The surface this nanobody covers joins a helical patch to a stretch of loops, offering nonpolar side chains, charged groups and exposed backbone. It belongs to the HTH gntR-type domain-containing protein of Streptomyces hundungensis.

Target sequence: MTPVTKRVRQRIVRGVWPAGTRLFLAPTARDLGLPMRDVKEAFIVLSREGLLTPARSSDAFRSWVVAVRDRAPAP

Starting nanobody, the initial working design: QVQLVESGGALVQPGGSLRLSCAASGFTSSLLVVRWYRQAPGKEREWVAGMVVRISFISYEDSVKGRFTISRDDARNTVYLQMNSLKPEDTAVYYCNVSRDRDYWGQGTQVTVSS

Structure prediction before any mutation:
Amino acid sequence: MTPVTKRVRQRIVRGVWPAGTRLFLAPTARDLGLPMRDVKEAFIVLSREGLLTPARSSDAFRSWVVAVRDRAPAP
Amino acid sequence: QVQLVESGGALVQPGGSLRLSCAASGFTSSLLVVRWYRQAPGKEREWVAGMVVRISFISYEDSVKGRFTISRDDARNTVYLQMNSLKPEDTAVYYCNVSRDRDYWGQGTQVTVSS
Repeated sequence: MTPVTKRVRQRIVRGVWPAGTRLFLAPTARDLGLPMRDVKEAFIVLSREGLLTPARSSDAFRSWVVAVRDRAPAP
Repeated sequence: QVQLVESGGALVQPGGSLRLSCAASGFTSSLLVVRWYRQAPGKEREWVAGMVVRISFISYEDSVKGRFTISRDDARNTVYLQMNSLKPEDTAVYYCNVSRDRDYWGQGTQVTVSS
């Protein structure tokens, strides 16, 4: 587990981002002072853990929603 | 229909121990993140401990690390906070929180640490 993944998970576990918060890759990476690539990897890992849910939008800017129900990610 | 009920708060002497319980009912699926918060009179509510249930990832606020332990009982759908070596600064209302599609909150249980 990377240090970046741990930092993002800690924010979720501590409730800094409440359930339902939408996180966008670029603003989140900027706020944390971390490379977008590392934050994207963290979001993918945390989605597998059920802490984030990828948005199903065809939006050009990917986003993730915090702490959604236990469900399989969309294919 | 979802309900969280905290219990176990009491008046104890410094150095004492308490175990708080948070009974979760009305959930149709497993819990994702469970947390304990506390709020002293006139202060902001602060995070104390949290657990990511699926992977058993546990984290504590620095001032309680080594003294408090978060745990849960899957069969009873109950979350616990074991509090040891209690200090006057631990005096607060303690709240259980569960995150899924939204945050769910209990009503709180009072812990008072005083001589």

Every structure and outcome here is a model's prediction, plausible but untested. Numbering runs sequentially along each chain and follows no antibody scheme.

## Mutant 1: Phe57Leu

The binder's Phe57, in CDR2, lies against Arg9, Gln10 and Val13 on a target helix. Can the smaller leucine do the same job?

Result: The mutant underperforms in silico. Leu57 touches only Arg9, although the binder's Trp47 gains a hydrogen bond to the target's Val13 backbone. Leucine probably covers too little of the helix.

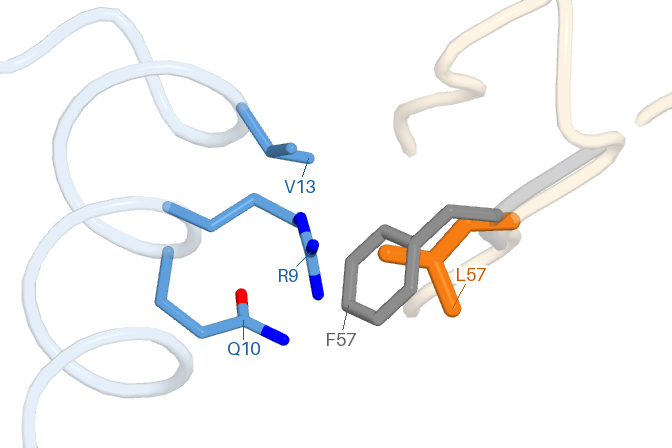
Phe57Leu beside target Arg9, Gln10 and Val13, with the old side chain gray, the new one orange and target residues blue. Dashes in these pictures mark polar contacts in a single prediction; the text follows the consensus of the predictions, so the two can differ.

## Mutant 2: Leu32Lys/Phe57Met

The binder's Leu32, in CDR1, rests on target Ala67 and Val68, while Phe57 covers the helix. What happens with two long, flexible replacements?

Result: The prediction puts this mutant far behind, with no reliable placement on the target. A charge on a nonpolar patch and the loss of a ring are both plausible causes, but they cannot be separated.

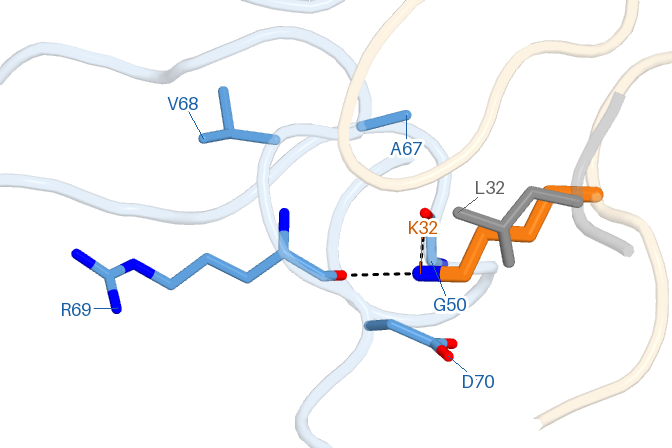
Leu32Lys near target Gly50, Ala67, Val68, Arg69 and Asp70.

## Mutant 3: Asp103Gly

In CDR3, the binder's Asp103 hydrogen-bonds to the backbone of target Ala19. Is this side chain dispensable?

Result: Removing it is computed to be unfavorable, and the binder's position becomes uncertain. Glycine cannot supply that side-chain bond and may also loosen the loop.

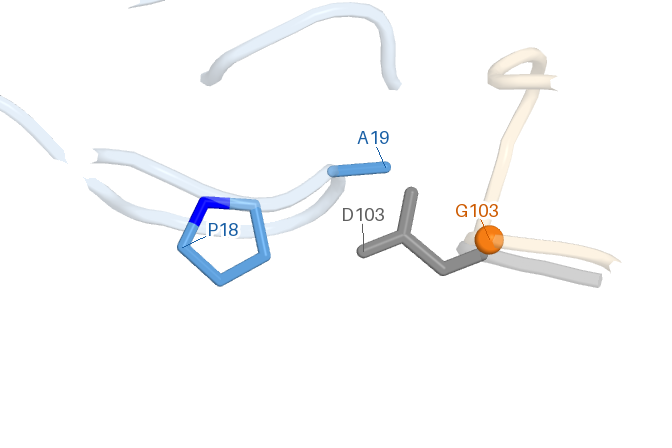
Asp103Gly next to target Pro18 and Ala19.

## Mutant 4: Phe57Tyr/Ser59Leu

Phe57 meets the target's Arg9, Gln10 and Val13, while its CDR2 neighbor Ser59 only grazes Gln10 and Val13. How does the helix take to an added hydroxyl at 57 and a larger, nonpolar residue at 59?

Result: The pair outperforms in silico and becomes the working design. Tyr57 lies on Arg9 and Val13, Leu59 reaches Gln10 and Arg14, and the binder's Trp47 hydrogen-bonds to the Val13 backbone. Fuller coverage of the helix is the likely benefit, though neither substitution can be credited alone.

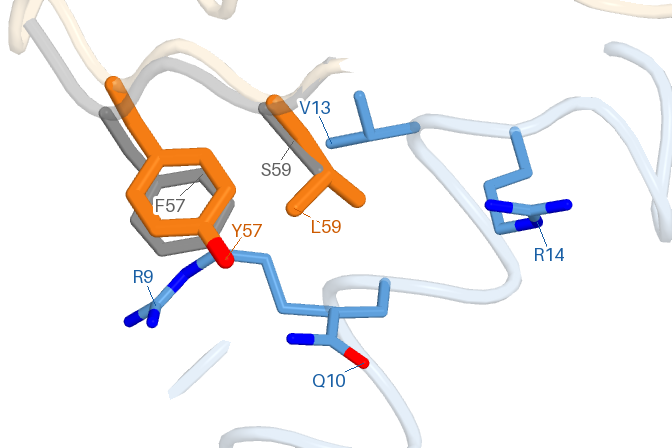
Phe57Tyr/Ser59Leu with target Arg9, Gln10, Val13 and Arg14.

## Mutant 5: Asp103Gln

In the working design, Asp103 touches target Pro18 as well as bonding to the Ala19 backbone. Will a longer, neutral polar side chain serve?

Result: By the model, this mutant is much less likely to bind. No dependable arrangement of the complex emerges, suggesting that the site needs aspartate's short reach, its charge or both.

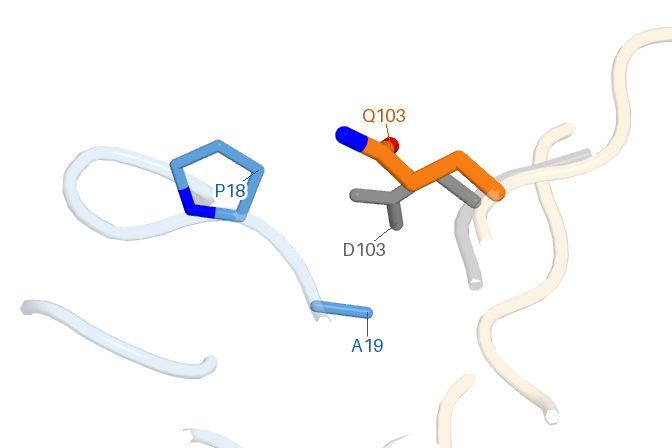
Asp103Gln beside target Pro18 and Ala19.

## Mutant 6: Gly50Leu

The binder's Gly50, in CDR2, makes only glancing contact with target Val13. Is there space here for a leucine?

Result: The predicted effect is strongly negative, and the model cannot settle on a complex. Leucine probably crowds the helix or the surrounding binder side chains.

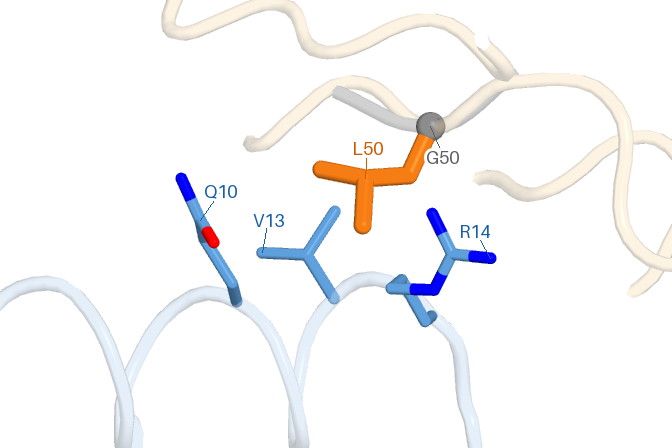
Gly50Leu, laid onto the earlier design's pose, with target Gln10, Val13 and Arg14.

## Mutant 7: Asp103Asn

Asparagine has nearly the shape of the binder's Asp103, which meets target Pro18 and Ala19, but lacks its charge. Is shape enough?

Result: The mutant underperforms by a wide margin in silico. Asn103 still touches Pro18, but the hydrogen bond to Ala19 is gone. Taken with glycine and glutamine, this points to the carboxylate itself, a strong acceptor for a backbone NH.

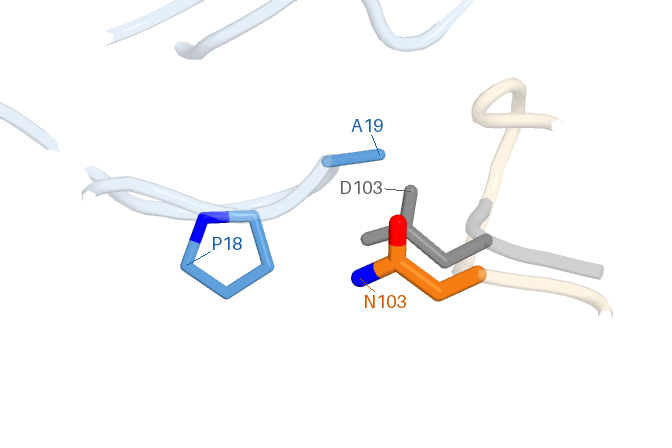
Asp103Asn alongside target Pro18 and Ala19.

## Mutant 8: Val52Leu/Ile55His

In CDR2, Val52 sits against target Leu51, and Ile55 brushes target Glu49. What do a longer branch and a polar ring bring?

Result: The prediction is essentially unchanged, so the working design stays. Leu52 keeps the Leu51 contact and His55 settles against Glu49. Elsewhere, the binder's Trp47 loses its bond to Val13 and Leu59 leaves Arg14, so gains and losses may cancel.

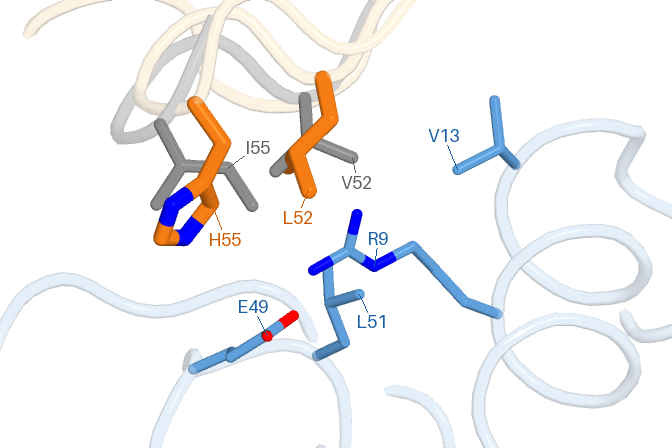
Val52Leu/Ile55His with target Arg9, Val13, Glu49 and Leu51.

## Mutant 9: Arg100Leu

The binder's Arg100, in CDR3, pairs backbone to backbone with target Val68 and forms a salt bridge with Asp70. What follows if leucine takes its place?

Result: The two designs are about level in silico, and the substitution is not kept. Leu100 makes neither interaction and only skims Ala19, Ala67, Val68 and Arg69. The contacts do not explain why this costs so little.

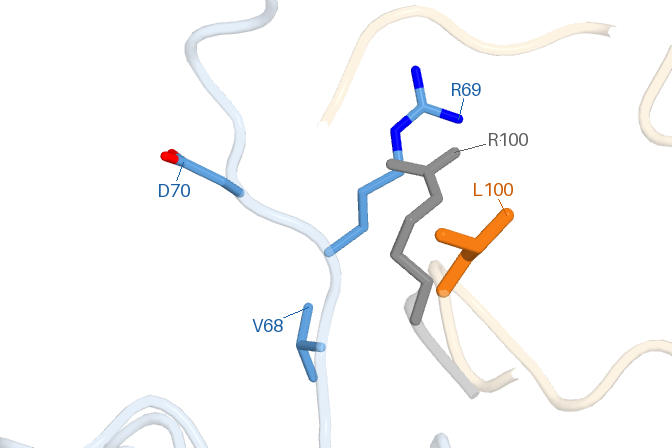
Arg100Leu near target Val68, Arg69 and Asp70.

## Mutant 10: Arg102Leu

Also in CDR3, Arg102 has only a faint contact with target Ala19. Does a nonpolar residue make more of it?

Result: The predicted effect is neutral, leaving the working design as it is. Leu102 is just as loosely engaged, and the binder's Leu59 loses contact with target Arg14. Position 102 appears peripheral.

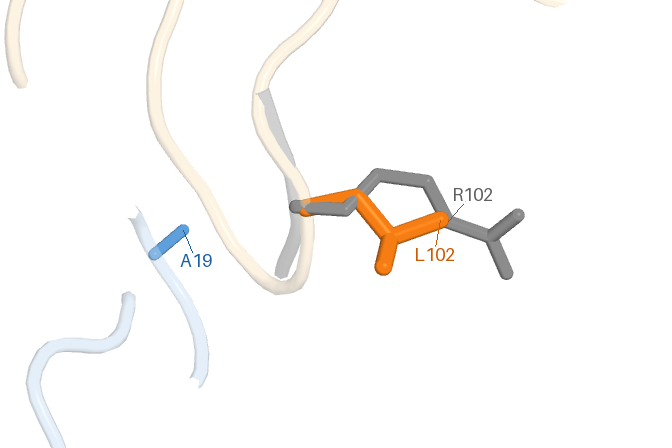
Arg102Leu beside target Ala19.

## Mutant 11: Leu32Ile

The binder's Leu32 now rests on target Ala67. Isoleucine is the same size but branches closer to the backbone. Does the model tell them apart?

Result: The mutant comes out ahead in the prediction and is carried forward. Ile32 keeps Ala67 and adds Arg69. With size and nonpolar character unchanged, the gain probably comes from a better fit to this target loop.

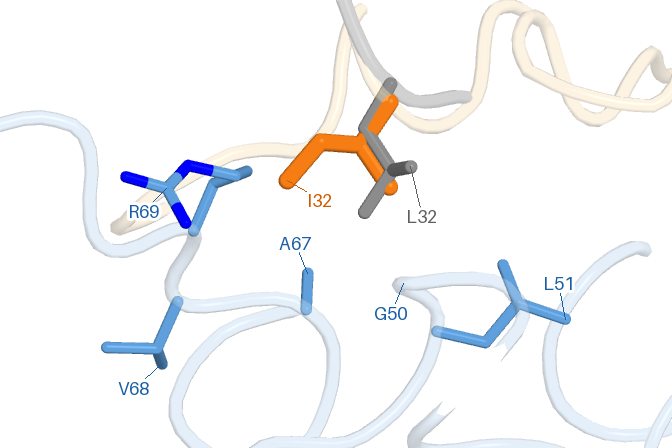
Leu32Ile among target Gly50, Leu51, Ala67, Val68 and Arg69.

## Mutant 12: Gly50Ser/Ile55Phe

The binder's Gly50 is just within reach of target Val13, and Ile55 leans on Glu49. How do a small polar side chain and an aromatic ring fare here?

Result: The combination is computed to be unfavorable. Ser50 touches Val13 and hydrogen-bonds to its backbone, while Phe55 stays on Glu49. The binder's Leu31 gains Val68, and its Arg35 gains Arg14 and Gly15. However, Ile32 loses Ala67, Val52 loses Leu51, and Trp47 loses its bond to Val13. The binder seems to shift at the expense of useful contacts, and either substitution could be responsible.

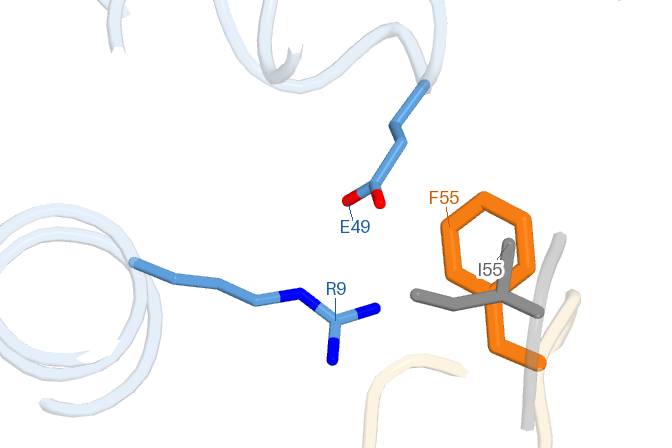
Ile55Phe with target Arg9 and Glu49.

## Mutant 13: Ile32Tyr/Leu59Phe

The binder's Ile32 contacts target Ala67 and Arg69, and Leu59 spans Gln10, Val13 and Arg14. What if both become aromatic?

Result: This mutant falls far behind in the prediction, and its docking is unresolved. One or both rings may be too bulky for sites that suit branched side chains.

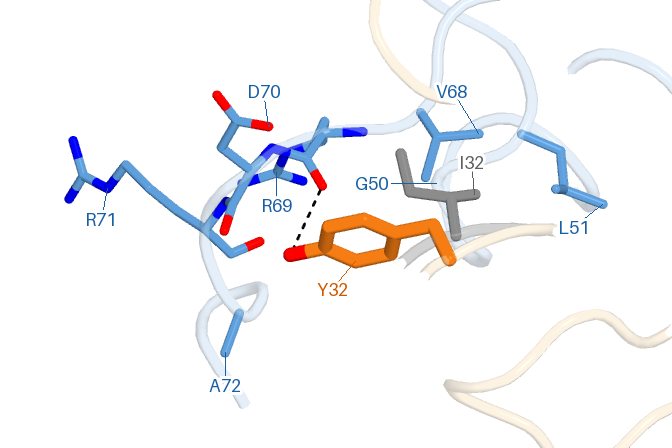
Ile32Tyr near target Gly50, Leu51 and the stretch from Val68 to Ala72.

## Mutant 14: Ser99Ala/Arg100Leu

In CDR3, Ser99 lightly touches target Ala19 and Ala67. Arg100 keeps its backbone bond to Val68 but has no salt bridge in the current working design. What comes of making both nonpolar?

Result: The predicted effect is positive, and both substitutions join the working design. Ala99 makes the same light contacts, while Leu100 keeps the Val68 bond and lies against Asp70. Arg100Leu alone was neutral before Ile32 arrived, so the gain may reflect Ala99, the pairing or the changed background.

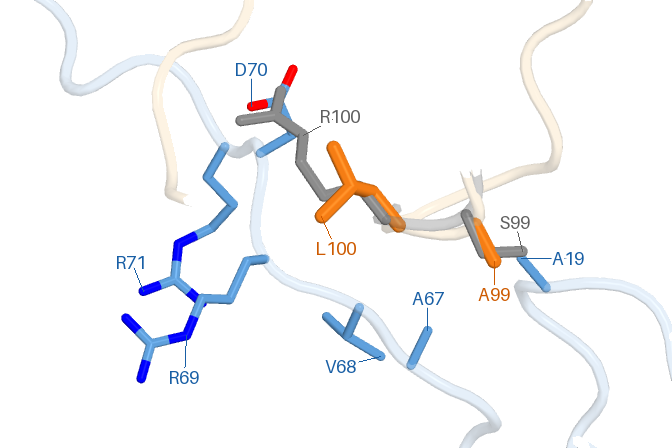
Ser99Ala/Arg100Leu with target Ala19 and the stretch from Ala67 to Arg71.

## Mutant 15: Thr28Ile/Arg35Asn

In CDR1, Thr28 bonds through its backbone to target Asp70 and touches Arg71 and Ala72. The binder's Arg35 lies on Val13 and hydrogen-bonds to the backbone of Ile12 and Val13. Can isoleucine and asparagine stand in?

Result: The change is computed to be highly unfavorable, with no trustworthy binding position. Asparagine is probably too short to reach the carbonyls at the helix end as arginine does, but Thr28Ile may also contribute.

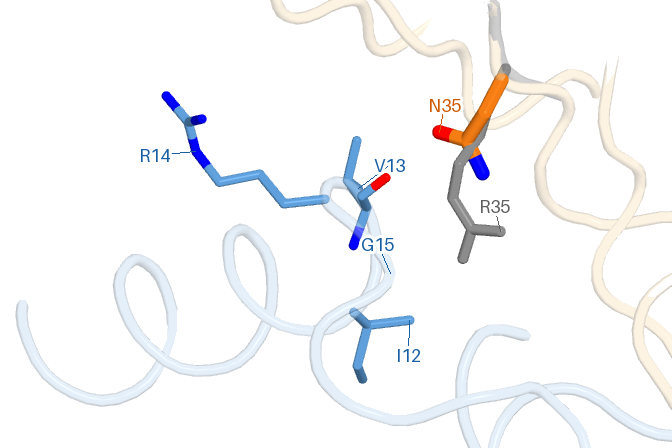
Arg35Asn, laid onto the earlier design's pose, with target Ile12, Val13, Arg14 and Gly15.

## Mutant 16: Asp101Asn

The binder's Asp101, in CDR3, makes a backbone hydrogen bond with target Val68, and its negative charge sits near that of Asp70. Does neutralizing it matter?

Result: The model finds no appreciable difference, and Asp101 stays. Asn101 preserves the backbone bond and removes the like-charge pairing, which suggests that the repulsion is mild.

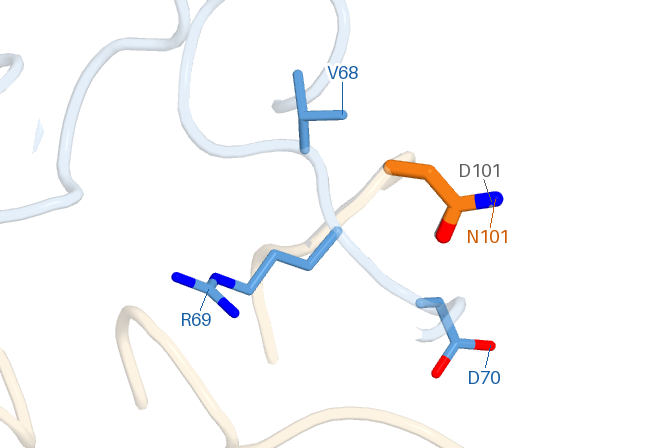
Asp101Asn beside target Val68, Arg69 and Asp70.

## What the target wants from a binder

The best design overall is Mutant 14, carrying Leu32Ile/Phe57Tyr/Ser59Leu/Ser99Ala/Arg100Leu. It far outperforms the starting nanobody in silico, and its interface is modelled with confidence.

Final sequence: QVQLVESGGALVQPGGSLRLSCAASGFTSSLIVVRWYRQAPGKEREWVAGMVVRISYILYEDSVKGRFTISRDDARNTVYLQMNSLKPEDTAVYYCNVALDRDYWGQGTQVTVSS

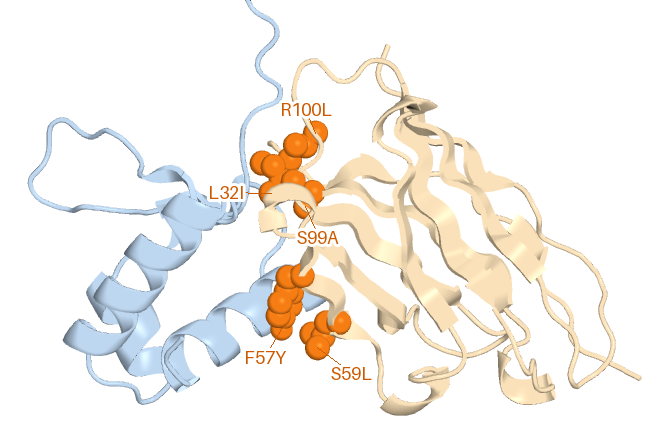
The whole final complex, with the target pale blue, the binder pale orange and the side chains that differ from the start as orange spheres.

On the target helix from Arg9 to Arg14, the predictions favor broad coverage centered on Val13: an aromatic ring at binder position 57, leucine at 59 and glycine kept at 50. The binder's Arg35 and Trp47 supply hydrogen bonds to the backbone there.

Around target Leu51, Ala67 and Arg69, they favor branched nonpolar residues, with isoleucine at binder position 32 and valine retained at 52. The binder's Thr28 and Ser29 hydrogen-bond to target Asp70, while the backbone at 100 and 101 pairs with Val68. Alanine at 99 with leucine at 100 suits this region, and positions 101 and 102 tolerate the changes tried. The clearest predicted requirement is aspartate at 103, facing the target's Ala19 backbone.

The predictions argue against replacing that aspartate or putting leucine at 50 or 57. They also call for caution, on evidence from paired substitutions only, with charge or rings at 32, a ring at 59 and a shorter side chain at 35.